The target is a type 11 methyltransferase from the Archaeoglobales, or possibly one domain of that protein. The site is a stretch of its surface where a helix, a strand edge and a loop lie close together, and the binder is a 63-residue miniprotein. All structures and outcomes here come from computation, and none has been measured.

Target sequence: MWEVFEGRALEYDEWYERNREIFEREVRCLKELVPKGLILEVGVGTGRFAEKFSAIGIDASLDMLRVARKRVEVVRGDASFLPFKNEVFDAVLLIVTICFLENPKKAVEEIHRVLKRNGYLIIGFVPKNSALGKLYEEKGRKGHRFYSAAKFYTLEEIEEILDESFEIVQISGVDVLSRDDFLCVKAKKA

Starting binder: MIKFKKVEEDNIPLTFKSILFDPNYKGRVIVYDPETDKFILFRKTENGKLEVIGSTPPEELQK

In the starting model, the binder's first strand pairs with the target strand running from Val74 to Arg76. The binder's helix and following loop lie against the target loop from Phe81 to Lys85, while binder Asp37 and Phe39 face the target helix bearing Leu62, Leu65, Arg66 and Arg69. Each mutant is compared with the parent, the best design so far, and mutation numbers always refer to the binder.

## Mutant 1

Changing phenylalanine 16 to leucine, lysine 17 to arginine, phenylalanine 21 to tyrosine and glutamine 62 to leucine leaves the predicted hold on the target looser than the parent's. In the binder's helix, Leu16 keeps target Val75 and reaches Ile56, but gives up Glu73 and Val74. Binder Tyr21 takes over the backbone hydrogen bond to target Pro83 from binder Asp22. Arg17 finds no steady partner, and Leu62 rests on target Arg66 as the glutamine did. These exchanges do not single out a cause.

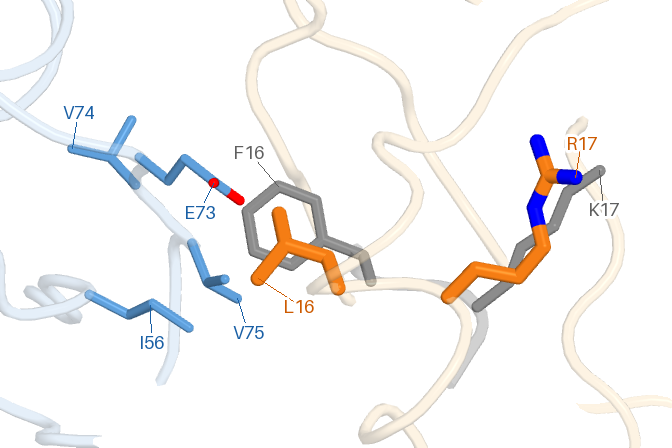
Phenylalanine 16 to leucine and lysine 17 to arginine beside target Ile56, Glu73, Val74 and Val75, with old side chains gray, new ones orange and target residues blue. Here and below, any dashes link polar atoms that lie close in one sampled model; only those that persist from model to model count as bonds in the text.

## Mutant 2

With phenylalanine 16 to valine, phenylalanine 21 to glycine and phenylalanine 39 to isoleucine, the binder is predicted to bind far more loosely. The model cannot place it reliably, so only the old contacts can guide us. Phe16 lay on the target strand, Phe21 grazed the target loop, and Phe39 spanned target Leu65, Arg66 and Arg69. A flat ring suits leucine and the hydrocarbon stems of arginines, and removing three rings probably costs too much packing.

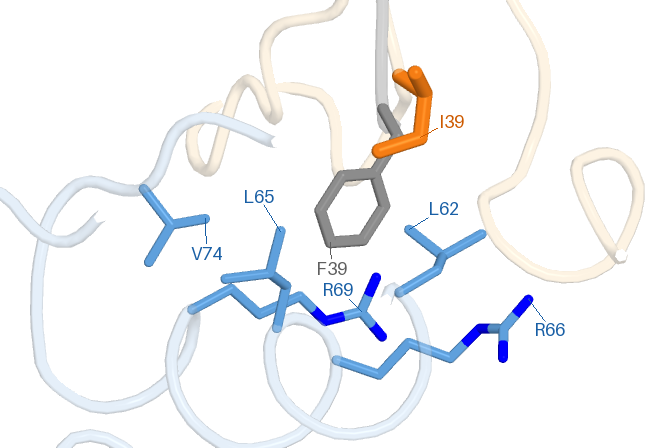
Phenylalanine 39 to isoleucine, with target Leu62, Leu65, Arg66, Arg69 and Val74.

## Mutant 3

Introduced into the parent, valine 29 to proline, valine 31 to isoleucine and leucine 61 to methionine produce a large predicted loss in binding. No dependable complex emerges. The two valines sat in the binder's pairing strand, against target Pro83 and Val75 respectively, while Leu61 met target Leu62 and Arg66. Proline lacks a backbone NH and fits poorly within a sheet, making it a plausible but unproven cause.

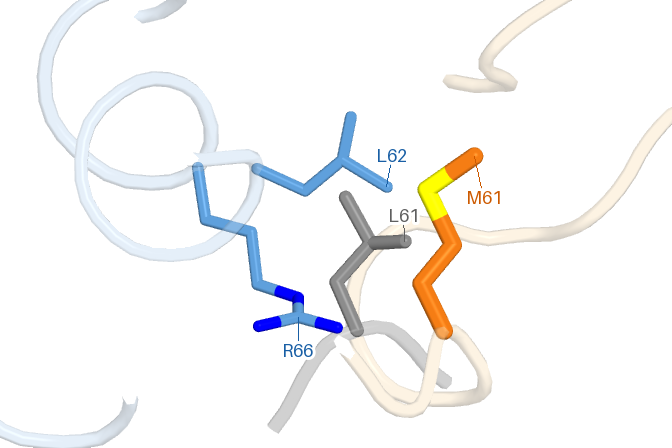
Leucine 61 to methionine, with target Leu62 and Arg66.

## Mutant 4

The mutant carrying threonine 15 to serine, isoleucine 19 to proline, valine 29 to isoleucine and leucine 61 to isoleucine is expected to associate about as readily as the parent. Ser15 loses the hydrogen bond to target Glu73. Pro19 gives up packing against target Phe84, Val88 and Phe89, but binder Leu20 now meets target Leu38 and bonds to the backbone of Lys85. Ile29 only brushes the target, while Ile61 adds target Asp63. Gains and losses seem to cancel.

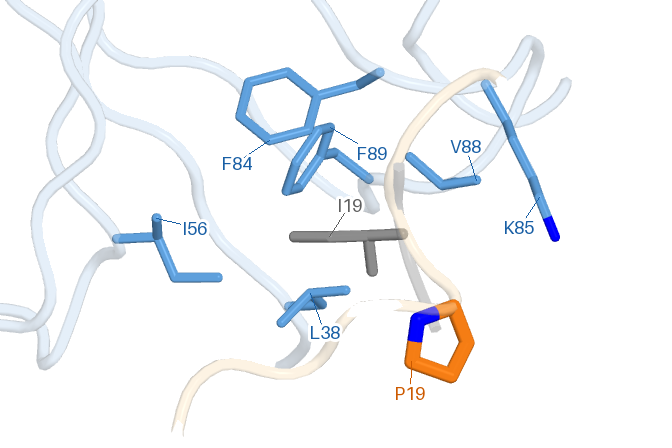
Isoleucine 19 to proline, with target Leu38, Ile56, Phe84, Lys85, Val88 and Phe89.

## Mutant 5

Changing isoleucine 19 to aspartate, valine 29 to isoleucine, leucine 61 to isoleucine and glutamine 62 to asparagine tightens the predicted hold. Asp19 abandons the hydrophobic patch but keeps a backbone-mediated hydrogen bond to target Lys85. Binder Leu20 again pairs with that lysine's backbone, and binder Phe21 now settles on target Val75 and Pro83. Ile29 keeps target Pro83, Ile61 adds target Asp63, and Asn62 lets go of target Arg66.

A polar residue at 19 may favor an arrangement in which its neighbors do the packing, although no mutant tests it alone. All four mutations pass into the new parent.

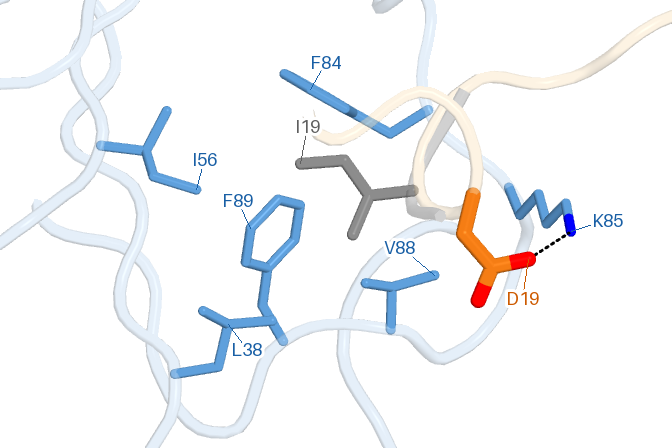
Isoleucine 19 to aspartate, with target Leu38, Ile56, Phe84, Lys85, Val88 and Phe89.

## Mutant 6

With tyrosine 25 to phenylalanine, isoleucine 30 to lysine and aspartate 37 to glutamate, predicted binding is far looser, and the binder's placement becomes uncertain. Tyr25 covered target Phe81, Leu82 and Pro83 and hydrogen-bonded to the Phe81 backbone, which needs a hydroxyl that phenylalanine lacks. Ile30 lay against target Arg76, where lysine could meet charge repulsion. Asp37 formed a salt bridge with target Arg69, and glutamate keeps the charge but alters the reach. Any of these could contribute.

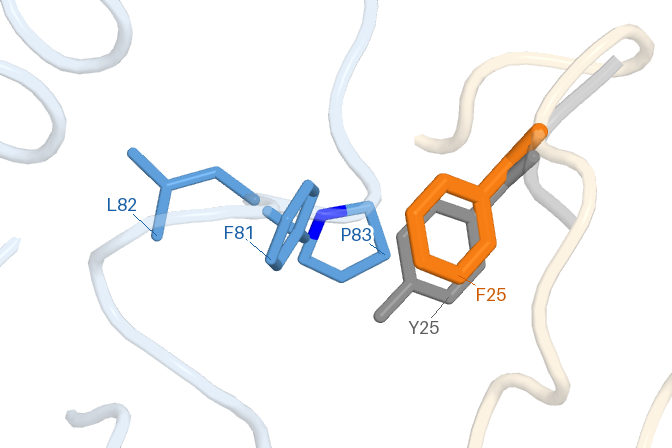
Tyrosine 25 to phenylalanine, with target Phe81, Leu82 and Pro83.

## Mutant 7

In the parent, tyrosine 32 to methionine, aspartate 37 to alanine and phenylalanine 39 to tyrosine bring a large computed loss in binding. No trustworthy pose remains. All three original residues contacted target Arg69, the two rings by packing and the aspartate by a salt bridge. Removing one ring and the charge while adding a hydroxyl to the other ring probably disrupts this cluster.

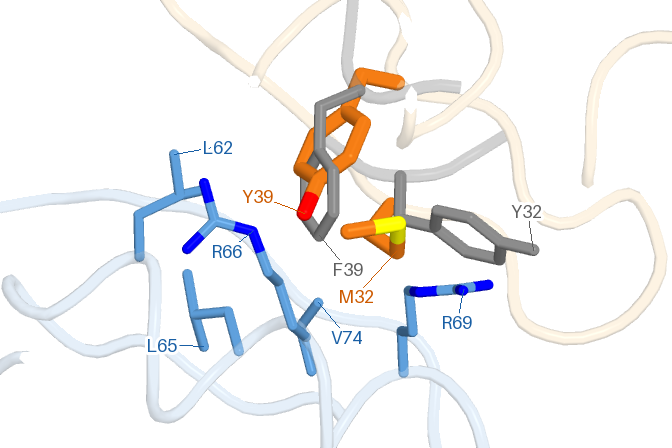
Phenylalanine 39 to tyrosine and tyrosine 32 to methionine, with target Leu62, Leu65, Arg66, Arg69 and Val74.

## Mutant 8

The mutant with leucine 20 to valine, isoleucine 29 to methionine, tyrosine 32 to glutamine and lysine 63 to asparagine is predicted to associate much less readily. The model finds no convincing arrangement. Leu20 reached target Leu38 and Val88, which the shorter valine may fail to do. Ile29 sat on target Pro83 and Tyr32 on target Arg69, and both replacements are more flexible. Lys63 had no lasting contact, so it is the least likely cause.

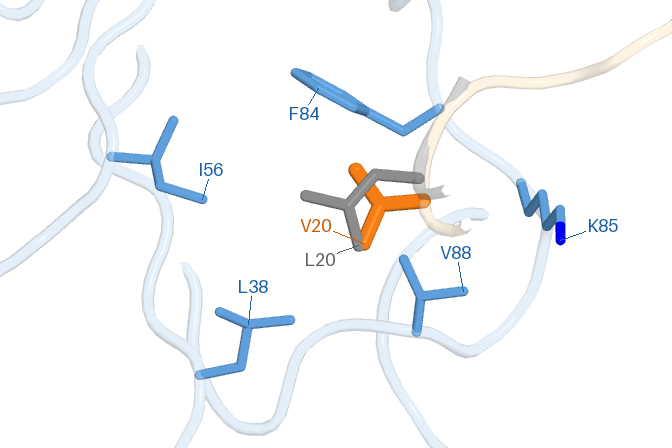
Leucine 20 to valine, with target Leu38, Ile56, Phe84, Lys85 and Val88.

## Mutant 9

Changing lysine 17 to glutamine, valine 31 to glutamate and phenylalanine 39 to tyrosine leaves the modelled hold far looser, with no reliable pose. Lys17 touched target Glu73, and Val31 lay against target Val75, a nonpolar partner ill suited to a charge. Tyr39 has now appeared in two such mutants, so its hydroxyl may fit poorly against the target helix, but other mutations accompany it both times.

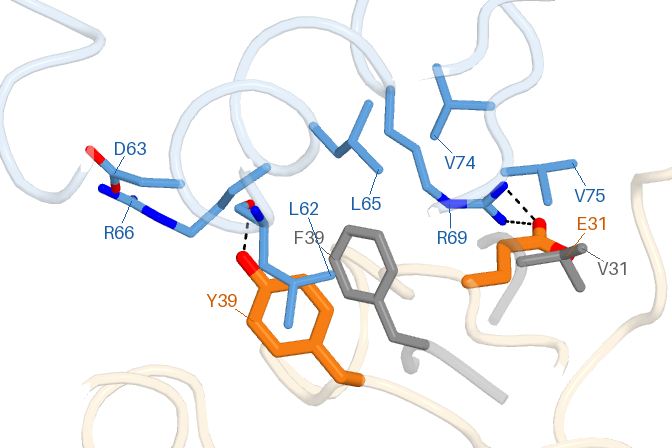
Phenylalanine 39 to tyrosine and valine 31 to glutamate, with target Leu62, Asp63, Leu65, Arg66, Arg69, Val74 and Val75.

## Mutant 10

With lysine 17 to leucine, lysine 44 to phenylalanine and lysine 63 to glutamine, the binder is predicted to bind more tightly. Position 17 trades target Glu73 for Ile56, a natural hydrophobic partner for leucine. Binder Leu20 adds target Phe89, and binder Asp22 comes against target Lys85. Positions 44 and 63 make no steady target contact before or after. Leu17 is thus the likeliest contributor, though removing three positive charges could also matter. All three mutations join the parent.

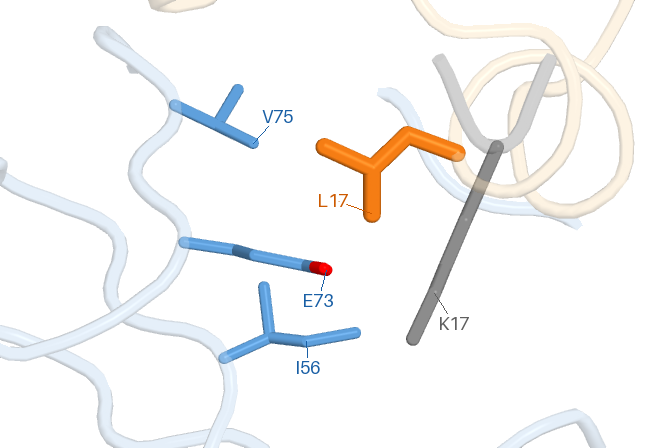
Lysine 17 to leucine, with target Ile56, Glu73 and Val75.

## Mutant 11

Introduced together, isoleucine 2 to valine, phenylalanine 4 to methionine, leucine 17 to phenylalanine and valine 31 to alanine produce essentially no net change in predicted binding. Val2 still meets target Leu62, which Phe4 only grazed and Met4 misses. Phe17 turns from target Ile56 to Glu73, so the Ile56 contact appears dispensable. Ala31 only skims target Val74 and Val75, suggesting that this strand position tolerates a smaller side chain. The parent stays.

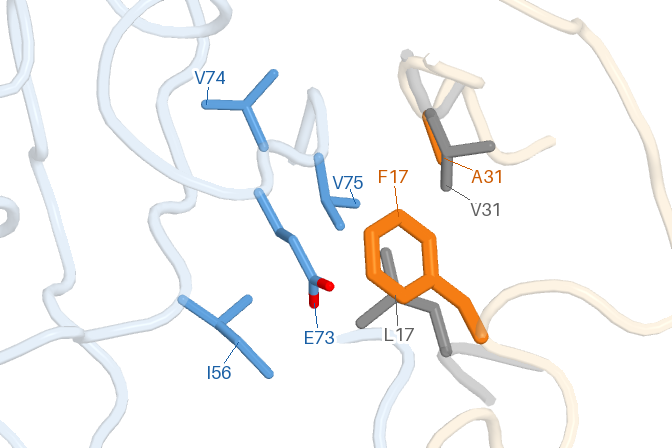
Leucine 17 to phenylalanine and valine 31 to alanine, with target Ile56, Glu73, Val74 and Val75.

## Mutant 12

The mutant carrying leucine 20, phenylalanine 21 and isoleucine 30 each to aspartate is expected to associate far less readily, and it cannot be positioned with confidence. Leu20 packed against target Leu38, Val88 and Phe89, Phe21 against target Val75, Pro83 and Phe84, and Ile30 against target Leu62 and Arg76. Aspartate is short and costly to strip of water, which probably makes it a poor fit for these mostly nonpolar surfaces.

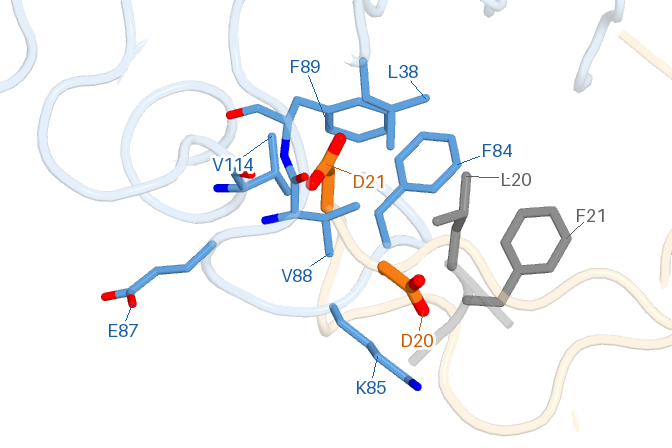
Leucine 20 and phenylalanine 21 to aspartate, laid onto the parent's pose, with target Leu38, Phe84, Lys85, Glu87, Val88, Phe89 and Val114.

## Mutant 13

Changing phenylalanine 21 to methionine, valine 31 to lysine, phenylalanine 39 to methionine and proline 58 to aspartate greatly loosens the predicted hold. Met21 loses target Pro83, Lys31 leaves target Val75, and Met39 retains only a glancing contact with the target helix. The hydrogen bonds from binder Tyr25 to target Phe81 and from binder Tyr32 to target Val74 also disappear. Asp58 gains a salt bridge with target Arg69, but this apparently cannot repay losses across the interface.

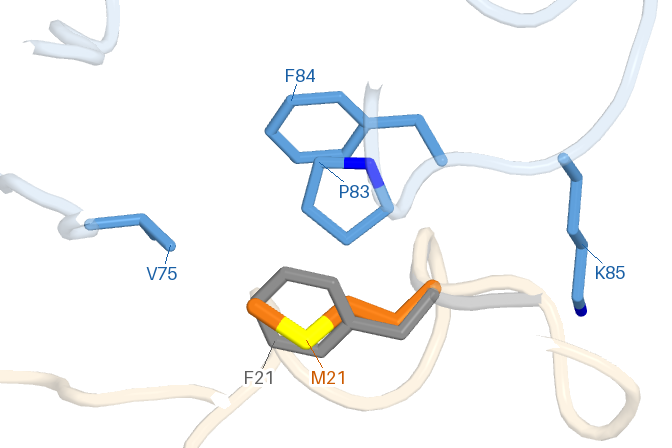
Phenylalanine 21 to methionine, with target Val75, Pro83, Phe84 and Lys85.

## Mutant 14

With isoleucine 2 to valine, phenylalanine 16 to lysine, serine 55 to alanine and proline 57 to serine, the binder is predicted to bind much like the parent, which is retained. Val2 keeps target Leu62, and positions 55 and 57 have no steady target partner either way. Lys16 drops the ring's contact with target Glu73, suggesting that Phe16 contributes little in this parent.

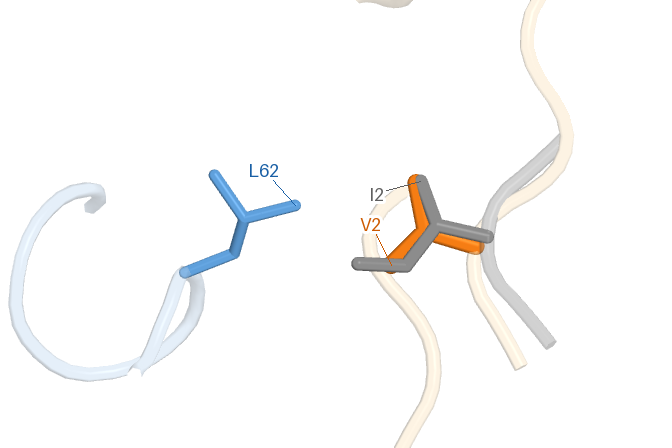
Isoleucine 2 to valine, with target Leu62.

## Mutant 15

In the parent, aspartate 19 to valine, aspartate 22 to tyrosine and asparagine 62 to glutamate cause a large predicted loss in binding. The hydrogen bonds from position 19 to target Lys85 and from position 22 to target Pro83 survive. Tyr22 no longer packs against target Lys85, binder Leu20 loses target Phe89, and position 62 gives up only fleeting contacts. These small shifts do not explain so large a drop, though removing two negative charges near Lys85 may contribute.

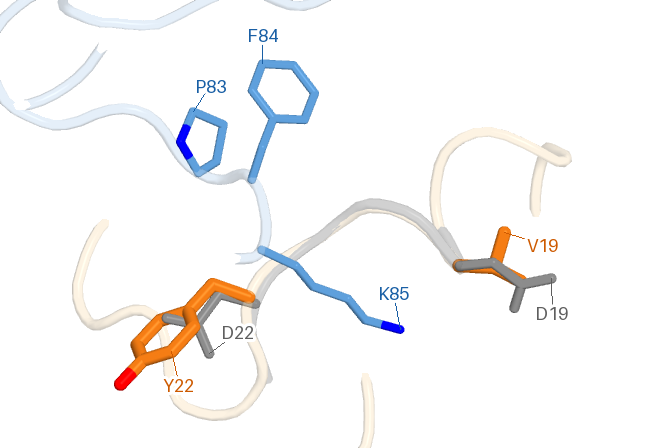
Aspartate 22 to tyrosine and aspartate 19 to valine, with target Pro83, Phe84 and Lys85.

## What the target asks of a binder

The best design is mutant 10, which includes the mutations of mutant 5. It is predicted to bind far better than the starting binder, and its interface is modelled with confidence.

Final binder: MIKFKKVEEDNIPLTFLSDLFDPNYKGRIIVYDPETDKFILFRFTENGKLEVIGSTPPEEINQ

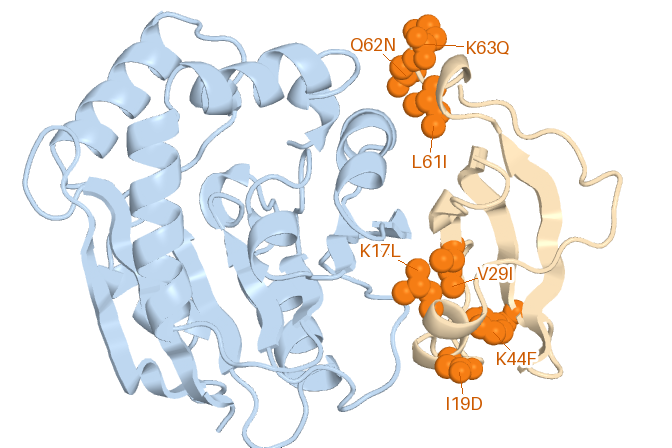
The whole final complex, with the target pale blue, the binder pale orange and side chains that differ from the start as orange spheres.

The predictions favor a binder that pairs its backbone with the target's, through positions 30 and 32 along the strand and positions 20 and 22 along the loop. Around those bonds they favor hydrophobic packing: leucine at 20 against target Leu38, Val88 and Phe89, phenylalanine at 21 against target Val75, Pro83 and Phe84, and isoleucine at 29 and 30. Position 31 seems to need a small nonpolar residue, and tyrosine at 25 supplies both a ring and a hydrogen bond to target Phe81.

On the target helix, the favored arrangement surrounds Arg69 with binder Tyr32, Asp37 and Phe39, while binder Ile61 covers target Leu62, Asp63 and Arg66. Aspartates at binder 19 and 22 and a hydrophobic residue at 17 accompany the best predictions, and positions 2, 4, 16, 55 and 57 look permissive.

The predictions argue against charges at binder positions 20, 21, 30 and 31, proline in the pairing strand, and replacing the rings at 21, 25, 32 and 39. Because every mutant combines several changes, each of these preferences remains an inference.